# Mutations in a minibinder against an Ekhidna response regulator

The target is a response regulator from Ekhidna sp., possibly a single domain of it.

Target sequence: MINNRAVEDELHILLIDDDPMINFLNKIIIEKSNIGAKISEITQAEHALKEISVGNLNPSLILLDLNMPVMDGWEFVEQFEKLSNRSLGAKIIILSSSINPSDKEKASSLSTISDFYSKPLSLEMIKEIKDRFVN

Starting minibinder sequence: SLRELMEEVFEAAKRVFKSDEYDEERVRELLKAAKRLYRKPKKEGADDDDGDEGKSEAKRVKEYLRYLLEVLLEQSDDKDIKAELEEFKRELQ

Predicted complex (target, then binder):
């Protein structure tokens, strides 16, 4: 069909962090891994939710910071799971500056969250992501 | 202010990472700015009883610098710069 959406064969990673420098650095690390992903960066969790809900963004994977102003990462997860967009199949990986037991336990209890990593993002973490989501 | 130092680091980082070529001078400028950001509290008399807001800012600065150092280590081929980066990374532990 001529009016089809863009081809869905590319891995699309959405970076959500209120610090644009962290988004920038994560993008550089992902690019150096040669995973071949399309990368989008958003600094406001509520804006990311809106873009996903209306279909402007359709990421395969969301790398999500927890500590953000206005809407933090846990609020984002809660709202994301309430979205009624049935074509949405994204998984969430939490990137946190520190791993405390209660956050890790909460993350493990939600099937939408595939992993919980400490910052900074590393090439080894990207290899694990590739093994899970590309293979 | 802390915010001004963070912005200075971000602008220096953009000059390093948006360039097609490795530029030792830009990396050294970025490292200098990063060290100013990290070591600023030591000039204020060294007592860390800032309360929760102050501790949260220090933690965020440390997180930012850890990211920066990882990316710089991957990009740099200069042995002297890499040694300096590894030493600074150990300070952030």
């Amino acid at each position: 069909m001529i009016n089809n959406r863009a081809v869905e064969d590319e891995l699309h990673i959405l970076l959500i962090d209120d610090d644009p420098m962290i988004n920038f650095l994560n993008k550089i690390i992902i690019e150096k891994s040669n995973i071949g992903a399309k990368i989008s960066e958003i600094t406001q969790a509520e804006h990311a939710l809106k873009e996903i809900s209306v279909g402007n963004l359709n990421p395969s994977l969301i790398l999500l910071d927890l500590n953000m102003p206005v809407m933090d990462g846990w609020e984002f997860v809660e709202q994301f799971e309430k979205l009624s967009n049935r074509s949405l199949g994204a998984k969430i990986i939490i990137l946190s500056s520190s791993i405390n037991p209660s956050d890790k336990e909460k993350a493990s209890s939600l099937s939408t969250i595939s992993d919980f990593y400490s910052k900074p993002l590393s090439l080894e973490m990207i290899k694990e992501i590739k093994d899970r989501f590309v293979n | 202010s802390l915010r001004e130092l963070m912005e200075e680091v971000f602008e220096a980082a953009k000059r390093v990472f948006k360039s097609d070529e490795y530029d030792e001078e830009r990396v050294r400028e970025l490292l200098k700015a990063a060290k100013r950001l990290y070591r600023k509290p030591k000039k204020e008399g060294a007592d860390d009883d800032d309360g929760d807001e102050g501790k949260s800012e220090a933690k965020r600065v440390k997180e930012y610098l850890r990211y920066l150092l990882e990316v710089l280590l991957e990009q740099s081929d200069d042995k002297d710069i890499k040694a300096e980066l590894e030493e600074f990374k150990r300070e952030l532990q």

All structures and effects on binding described here are computed predictions, and none has been measured.

## 1. Position 10

Leucine in place of Phe10, in the binder's first helix, is predicted to diminish binding. The phenylalanine rests against the target's Met21, whereas the leucine variant cannot be placed on the target with confidence. A shorter, branched side chain may fill this space less well. The starting sequence remains the working design.

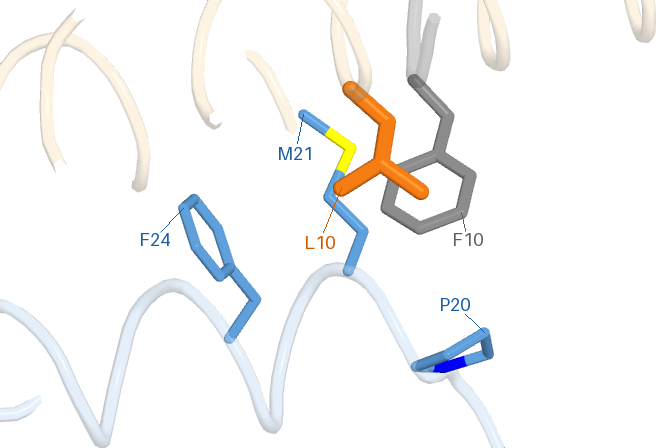
Leucine in place of Phe10 near target Pro20, Met21 and Phe24, with the old side chain in gray, the new one in orange and target residues in blue. These views use one predicted model apiece and draw its polar contacts as dashes; the text counts only contacts that most of the models share.

## 2. Positions 10 and 66

With methionine in place of both Phe10 and Arg66, predicted binding is about unchanged. Met10 keeps the contact with target Met21, perhaps because a long, flexible side chain adapts better than leucine. In the third helix, Met66 gives up the arginine's contact with target Pro120, and binder Lys18 also loses touch with target Phe24. Neither mutation is carried forward.

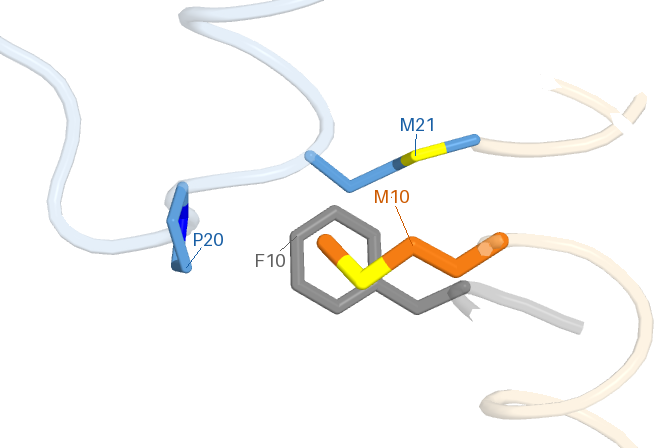
Methionine in place of Phe10, with target Pro20 and Met21.

## 3. Positions 64 and 68

Isoleucine in place of Tyr64 and arginine in place of Leu68, both in the third helix, are expected to hurt greatly. In the working design, Tyr64 lies against target Asp19 and Met21, and Leu68 grazes target Leu25. The variant has no reliable docked position. A charge beside the nonpolar Leu25 is a plausible cause, but this pair does not separate the two effects.

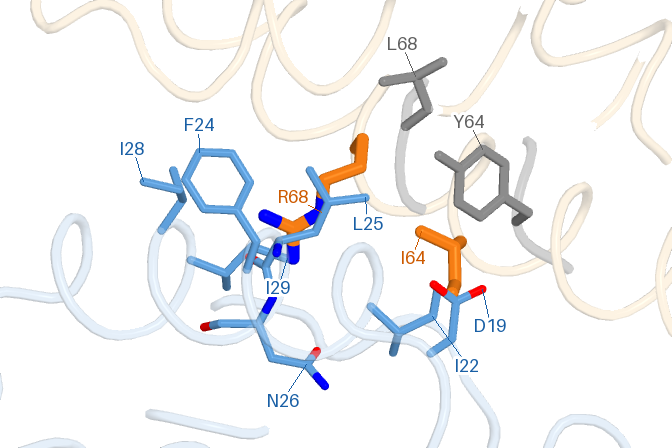
Isoleucine in place of Tyr64 and arginine in place of Leu68, overlaid on the earlier pose, with target residues including Asp19, Ile22 and Leu25.

## 4. Position 68

Glutamine in place of Leu68 is predicted to destabilize the complex severely. The leucine's light contact with target Leu25 gives way to an uncertain binding arrangement. Even an uncharged polar group appears unsuitable here, so Leu68 stays.

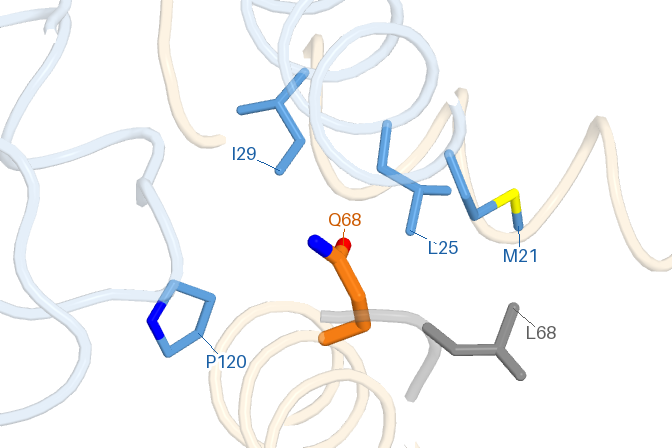
Glutamine in place of Leu68, overlaid on the earlier pose, with target Met21, Leu25, Ile29 and Pro120.

## 5. Positions 71 and 74

A design with aspartate in place of Val71 and phenylalanine in place of Glu74 is far inferior by the score, and is dropped. Val71 normally sits against target Ile28 and Ile29, and Glu74 against target Leu123, but the variant yields no dependable placement. Burying a carboxylate against isoleucines would be costly, although the bulky phenylalanine could also contribute.

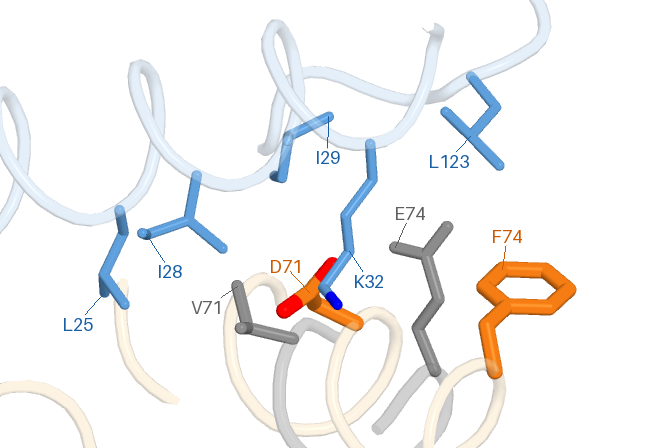
Aspartate in place of Val71 and phenylalanine in place of Glu74, overlaid on the earlier pose, with target residues including Ile28, Ile29 and Leu123.

## 6. Position 68

Serine in place of Leu68 is expected to give a much weaker binder. Again the model cannot settle on a complex. Since small and large polar residues fare alike, the leucine's hydrophobic character probably matters more than its slight contact with target Leu25 suggests, possibly by also supporting the binder's fold.

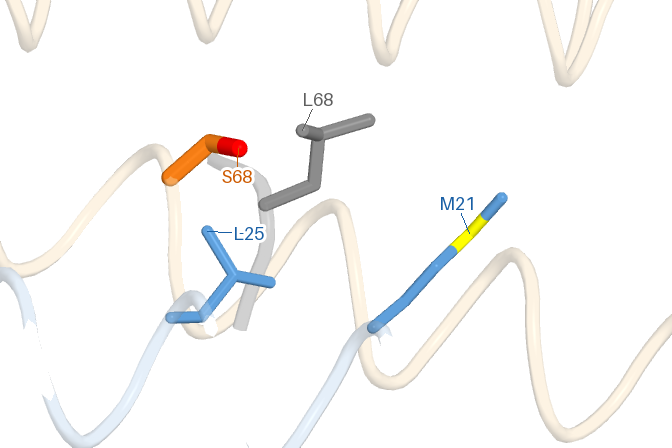
Serine in place of Leu68, with target Met21 and Leu25.

## 7. Position 75

Leucine in place of Gln75, in the third helix, is predicted to boost binding. The glutamine has no persistent partner on the target, while the leucine packs against target Lys32, presumably along its hydrocarbon stem. Binder Leu68 also settles onto target Leu25. This added nonpolar packing seems to outweigh the loss of the salt bridge from binder Glu63 to target Lys119 and of the contact between binder Arg66 and target Pro120. The variant becomes the working design.

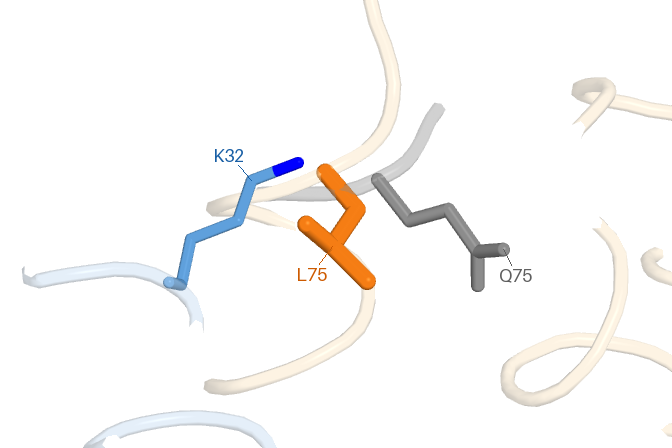
Leucine in place of Gln75, with target Lys32.

## 8. Position 59

Arginine in place of Lys59 makes no appreciable difference by the score. Neither side chain engages the target consistently from this third-helix position, and the positive charge is conserved. Lys59 is retained.

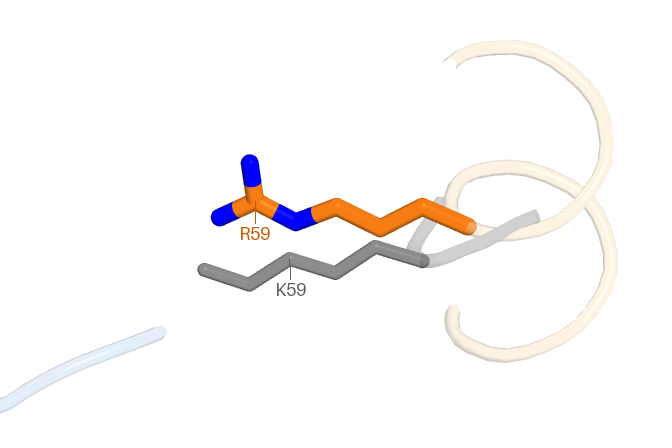
Arginine in place of Lys59, with no target residue close enough to draw.

## 9. Position 55

Predicted binding also holds level with arginine in place of Lys55. This is another conservative exchange in the third helix, with no lasting target contact before or after. The working design is unchanged.

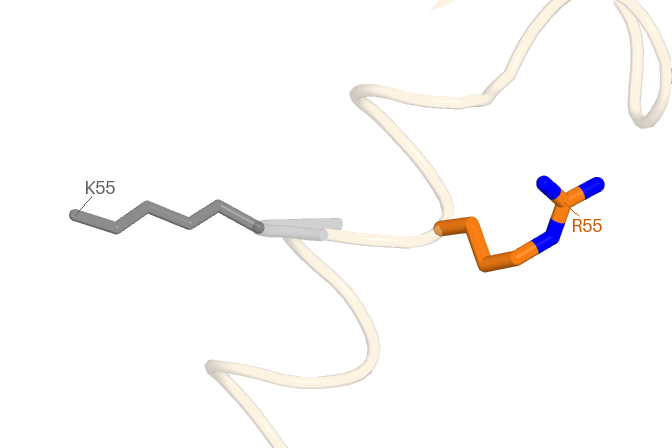
Arginine in place of Lys55, with the old binder overlaid on the new pose and no target residue close enough to draw.

## 10. Position 10

Aspartate in place of Phe10 is expected to hurt. In the current working design, the ring spans target Pro20, Met21 and Phe24, whereas aspartate reaches only Met21. Binder Tyr64 also loses its contact with target Asp19. A short, charged side chain is probably a poor cover for this nonpolar patch, and Phe10 is kept.

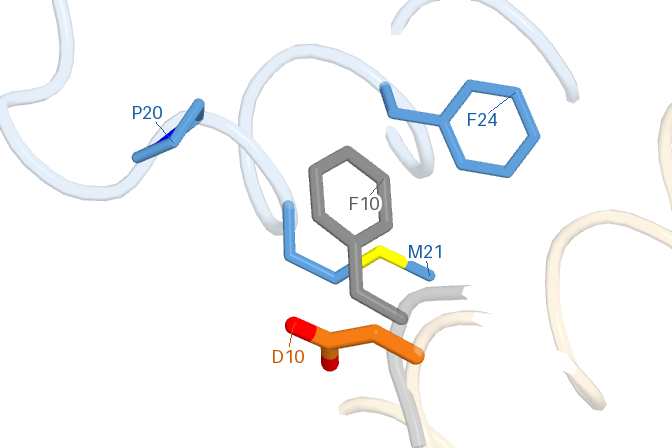
Aspartate in place of Phe10, with target Pro20, Met21 and Phe24.

## 11. Positions 41 and 67

Together, glutamine in place of Pro41 and threonine in place of Tyr67 are predicted to stabilize the complex. Position 41, in the second helix, has no regular target contact with either residue. Tyr67 touches target Ile22, Leu25, Lys119 and Pro120 and forms a hydrogen bond to Asn26; threonine keeps only Ile22 and Leu25. Binder Glu63 now packs against target Lys119, but also approaches the like charges of target Asp17 and Asp65.

These contacts do not readily explain the gain. The smaller residue may let the third helix seat differently, or removing proline may steady the second helix. Both mutations enter the working design, and neither can be credited alone.

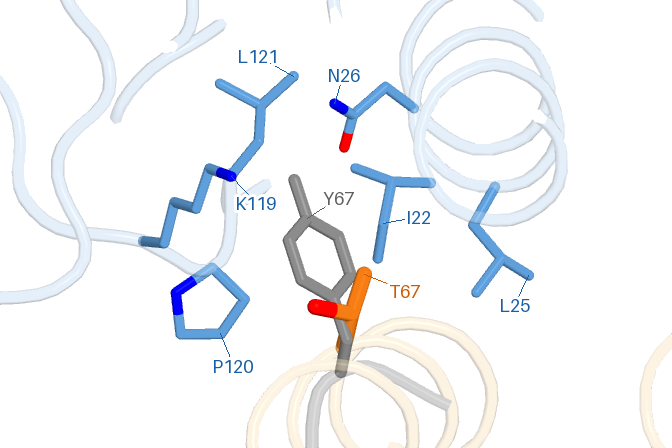
Threonine in place of Tyr67, with target residues including Ile22, Leu25, Asn26, Lys119 and Pro120.

## 12. Positions 14 and 66

Tyrosine in place of Lys14, with lysine in place of Arg66, is inferior by the score. Tyr14, in the first helix, lies against target Phe24 as the lysine does, and position 66 only brushes target Pro120 in either form. The contacts leave the decline unexplained, and both mutations are discarded.

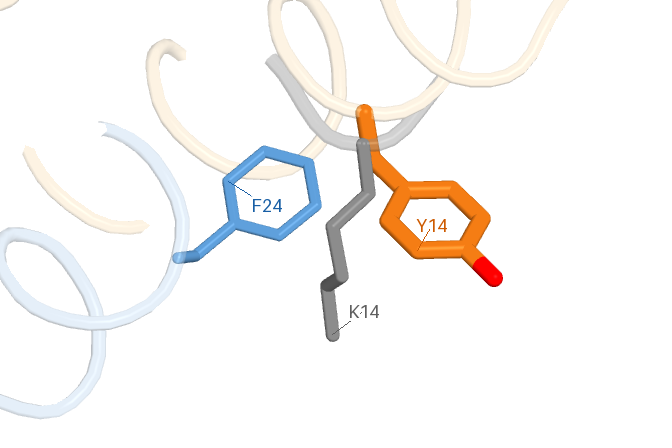
Tyrosine in place of Lys14, with target Phe24.

## 13. Positions 14 and 74

Leucine in place of both Lys14 and Glu74 is predicted to diminish binding. Leu14 still meets target Phe24, Leu74 adds target Ile29 to the existing contact with Leu123, and binder Val71 gains target Ile28. Binder Lys18, however, loses Phe24. Extra nonpolar contact is evidently no guarantee of improvement. Both unfavorable pairs involving position 14 remove its lysine, which hints at a role for that residue without isolating it. The working design keeps Lys14 and Glu74.

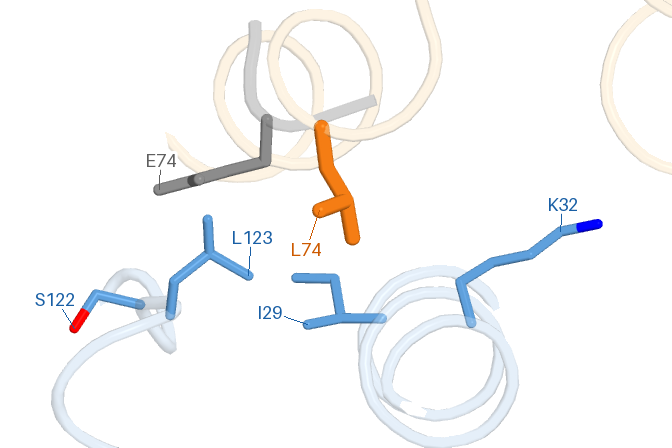
Leucine in place of Glu74, with target Ile29, Lys32, Ser122 and Leu123.

## 14. Position 68

Lysine in place of Leu68 is expected to weaken binding sharply. By this stage the leucine packs against both Met21 and Leu25 of the target, and with lysine no convincing complex emerges. The likely penalty is a charged amine on a nonpolar surface, consistent with the other polar replacements here.

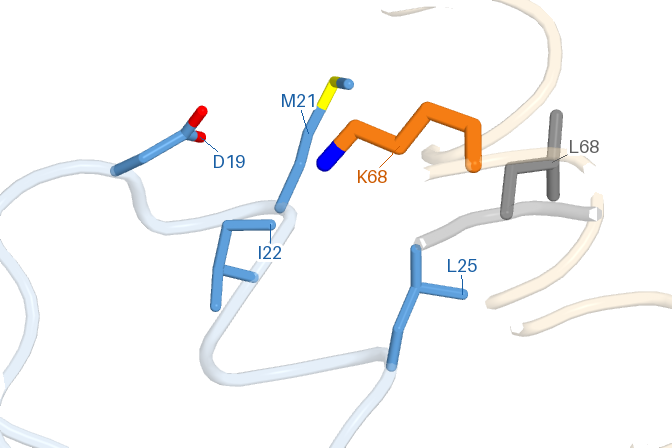
Lysine in place of Leu68, with target Asp19, Met21, Ile22 and Leu25.

## 15. Position 64

Lysine in place of Tyr64 is expected to make a stronger binder. The tyrosine simply packs against target Asp19 and Met21. Lysine preserves the Met21 contact and forms a salt bridge with Asp19. Its hydrocarbon stem and charged tip appear well matched to this boundary between nonpolar and acidic surface, about one helical turn from position 68. The mutation joins the working design.

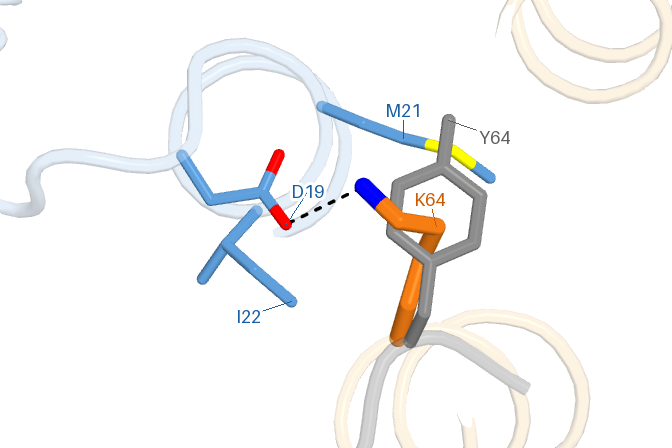
Lysine in place of Tyr64, with target Asp19, Met21 and Ile22.

## 16. Positions 30 and 68

Asparagine in place of Leu30, combined with lysine in place of Leu68, is predicted to destabilize the complex greatly. Leu30, in the second helix, has no sustained target contact, while Leu68 covers target Met21 and Leu25. The variant's position on the target is unresolved. Lys68 alone has a similar effect in design 14, so it could account for the result, leaving the effect of Asn30 unknown. Neither mutation is adopted.

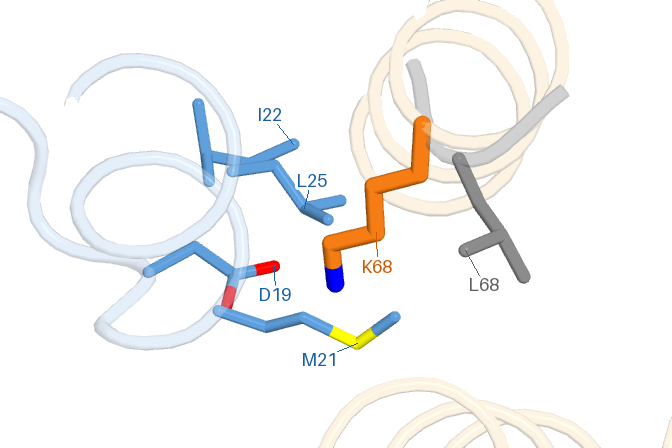
Lysine in place of Leu68, overlaid on the earlier pose, with target Asp19, Met21, Ile22 and Leu25.

## The final design and the target's preferences

Design 15 is the best overall, carrying Gln41, Lys64, Thr67 and Leu75. It is far superior to the starting design by the score, and its interface is predicted with confidence.

Final sequence: SLRELMEEVFEAAKRVFKSDEYDEERVRELLKAAKRLYRKQKKEGADDDDGDEGKSEAKRVKEKLRTLLEVLLELSDDKDIKAELEEFKRELQ

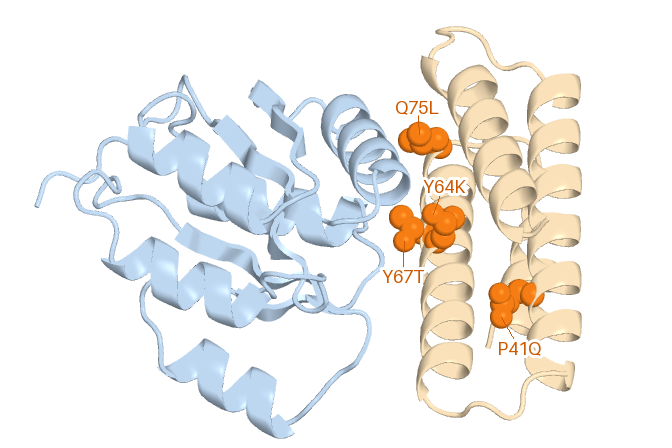
The final complex, with the target in pale blue, the binder in pale orange and side chains that differ from the start as orange spheres.

The predictions favor nonpolar cover, supplied by the binder's first and third helices, over the target's helical surface from Pro20 to Ile29. Binder Phe10 covers Pro20, Met21 and Phe24, while Phe17, never varied, covers Phe24, Leu25 and Ile28. Position 10 appears to need a large nonpolar residue: methionine is tolerated in a paired mutation, but leucine and aspartate are not. Leucine at 68, against target Met21 and Leu25, is strongly preferred to every polar or charged replacement tried. Binder Val71 continues this surface, and Leu75 extends it to target Lys32. Position 67 can be as small as threonine, at least alongside Gln41.

At the acidic edge of the site, the predictions favor long, positive side chains, with binder Lys64 pairing with target Asp19 and Arg60 with target Asp18. Binder Glu63 forms a salt bridge with target Lys119 and a hydrogen bond with Ser97, despite nearby acidic residues. The modelled results argue against polar groups at 68, probably against charge at 71, and against assuming that more hydrophobic residues at 14 and 74 will help. Exchanging lysine for arginine away from the interface offers no predicted benefit.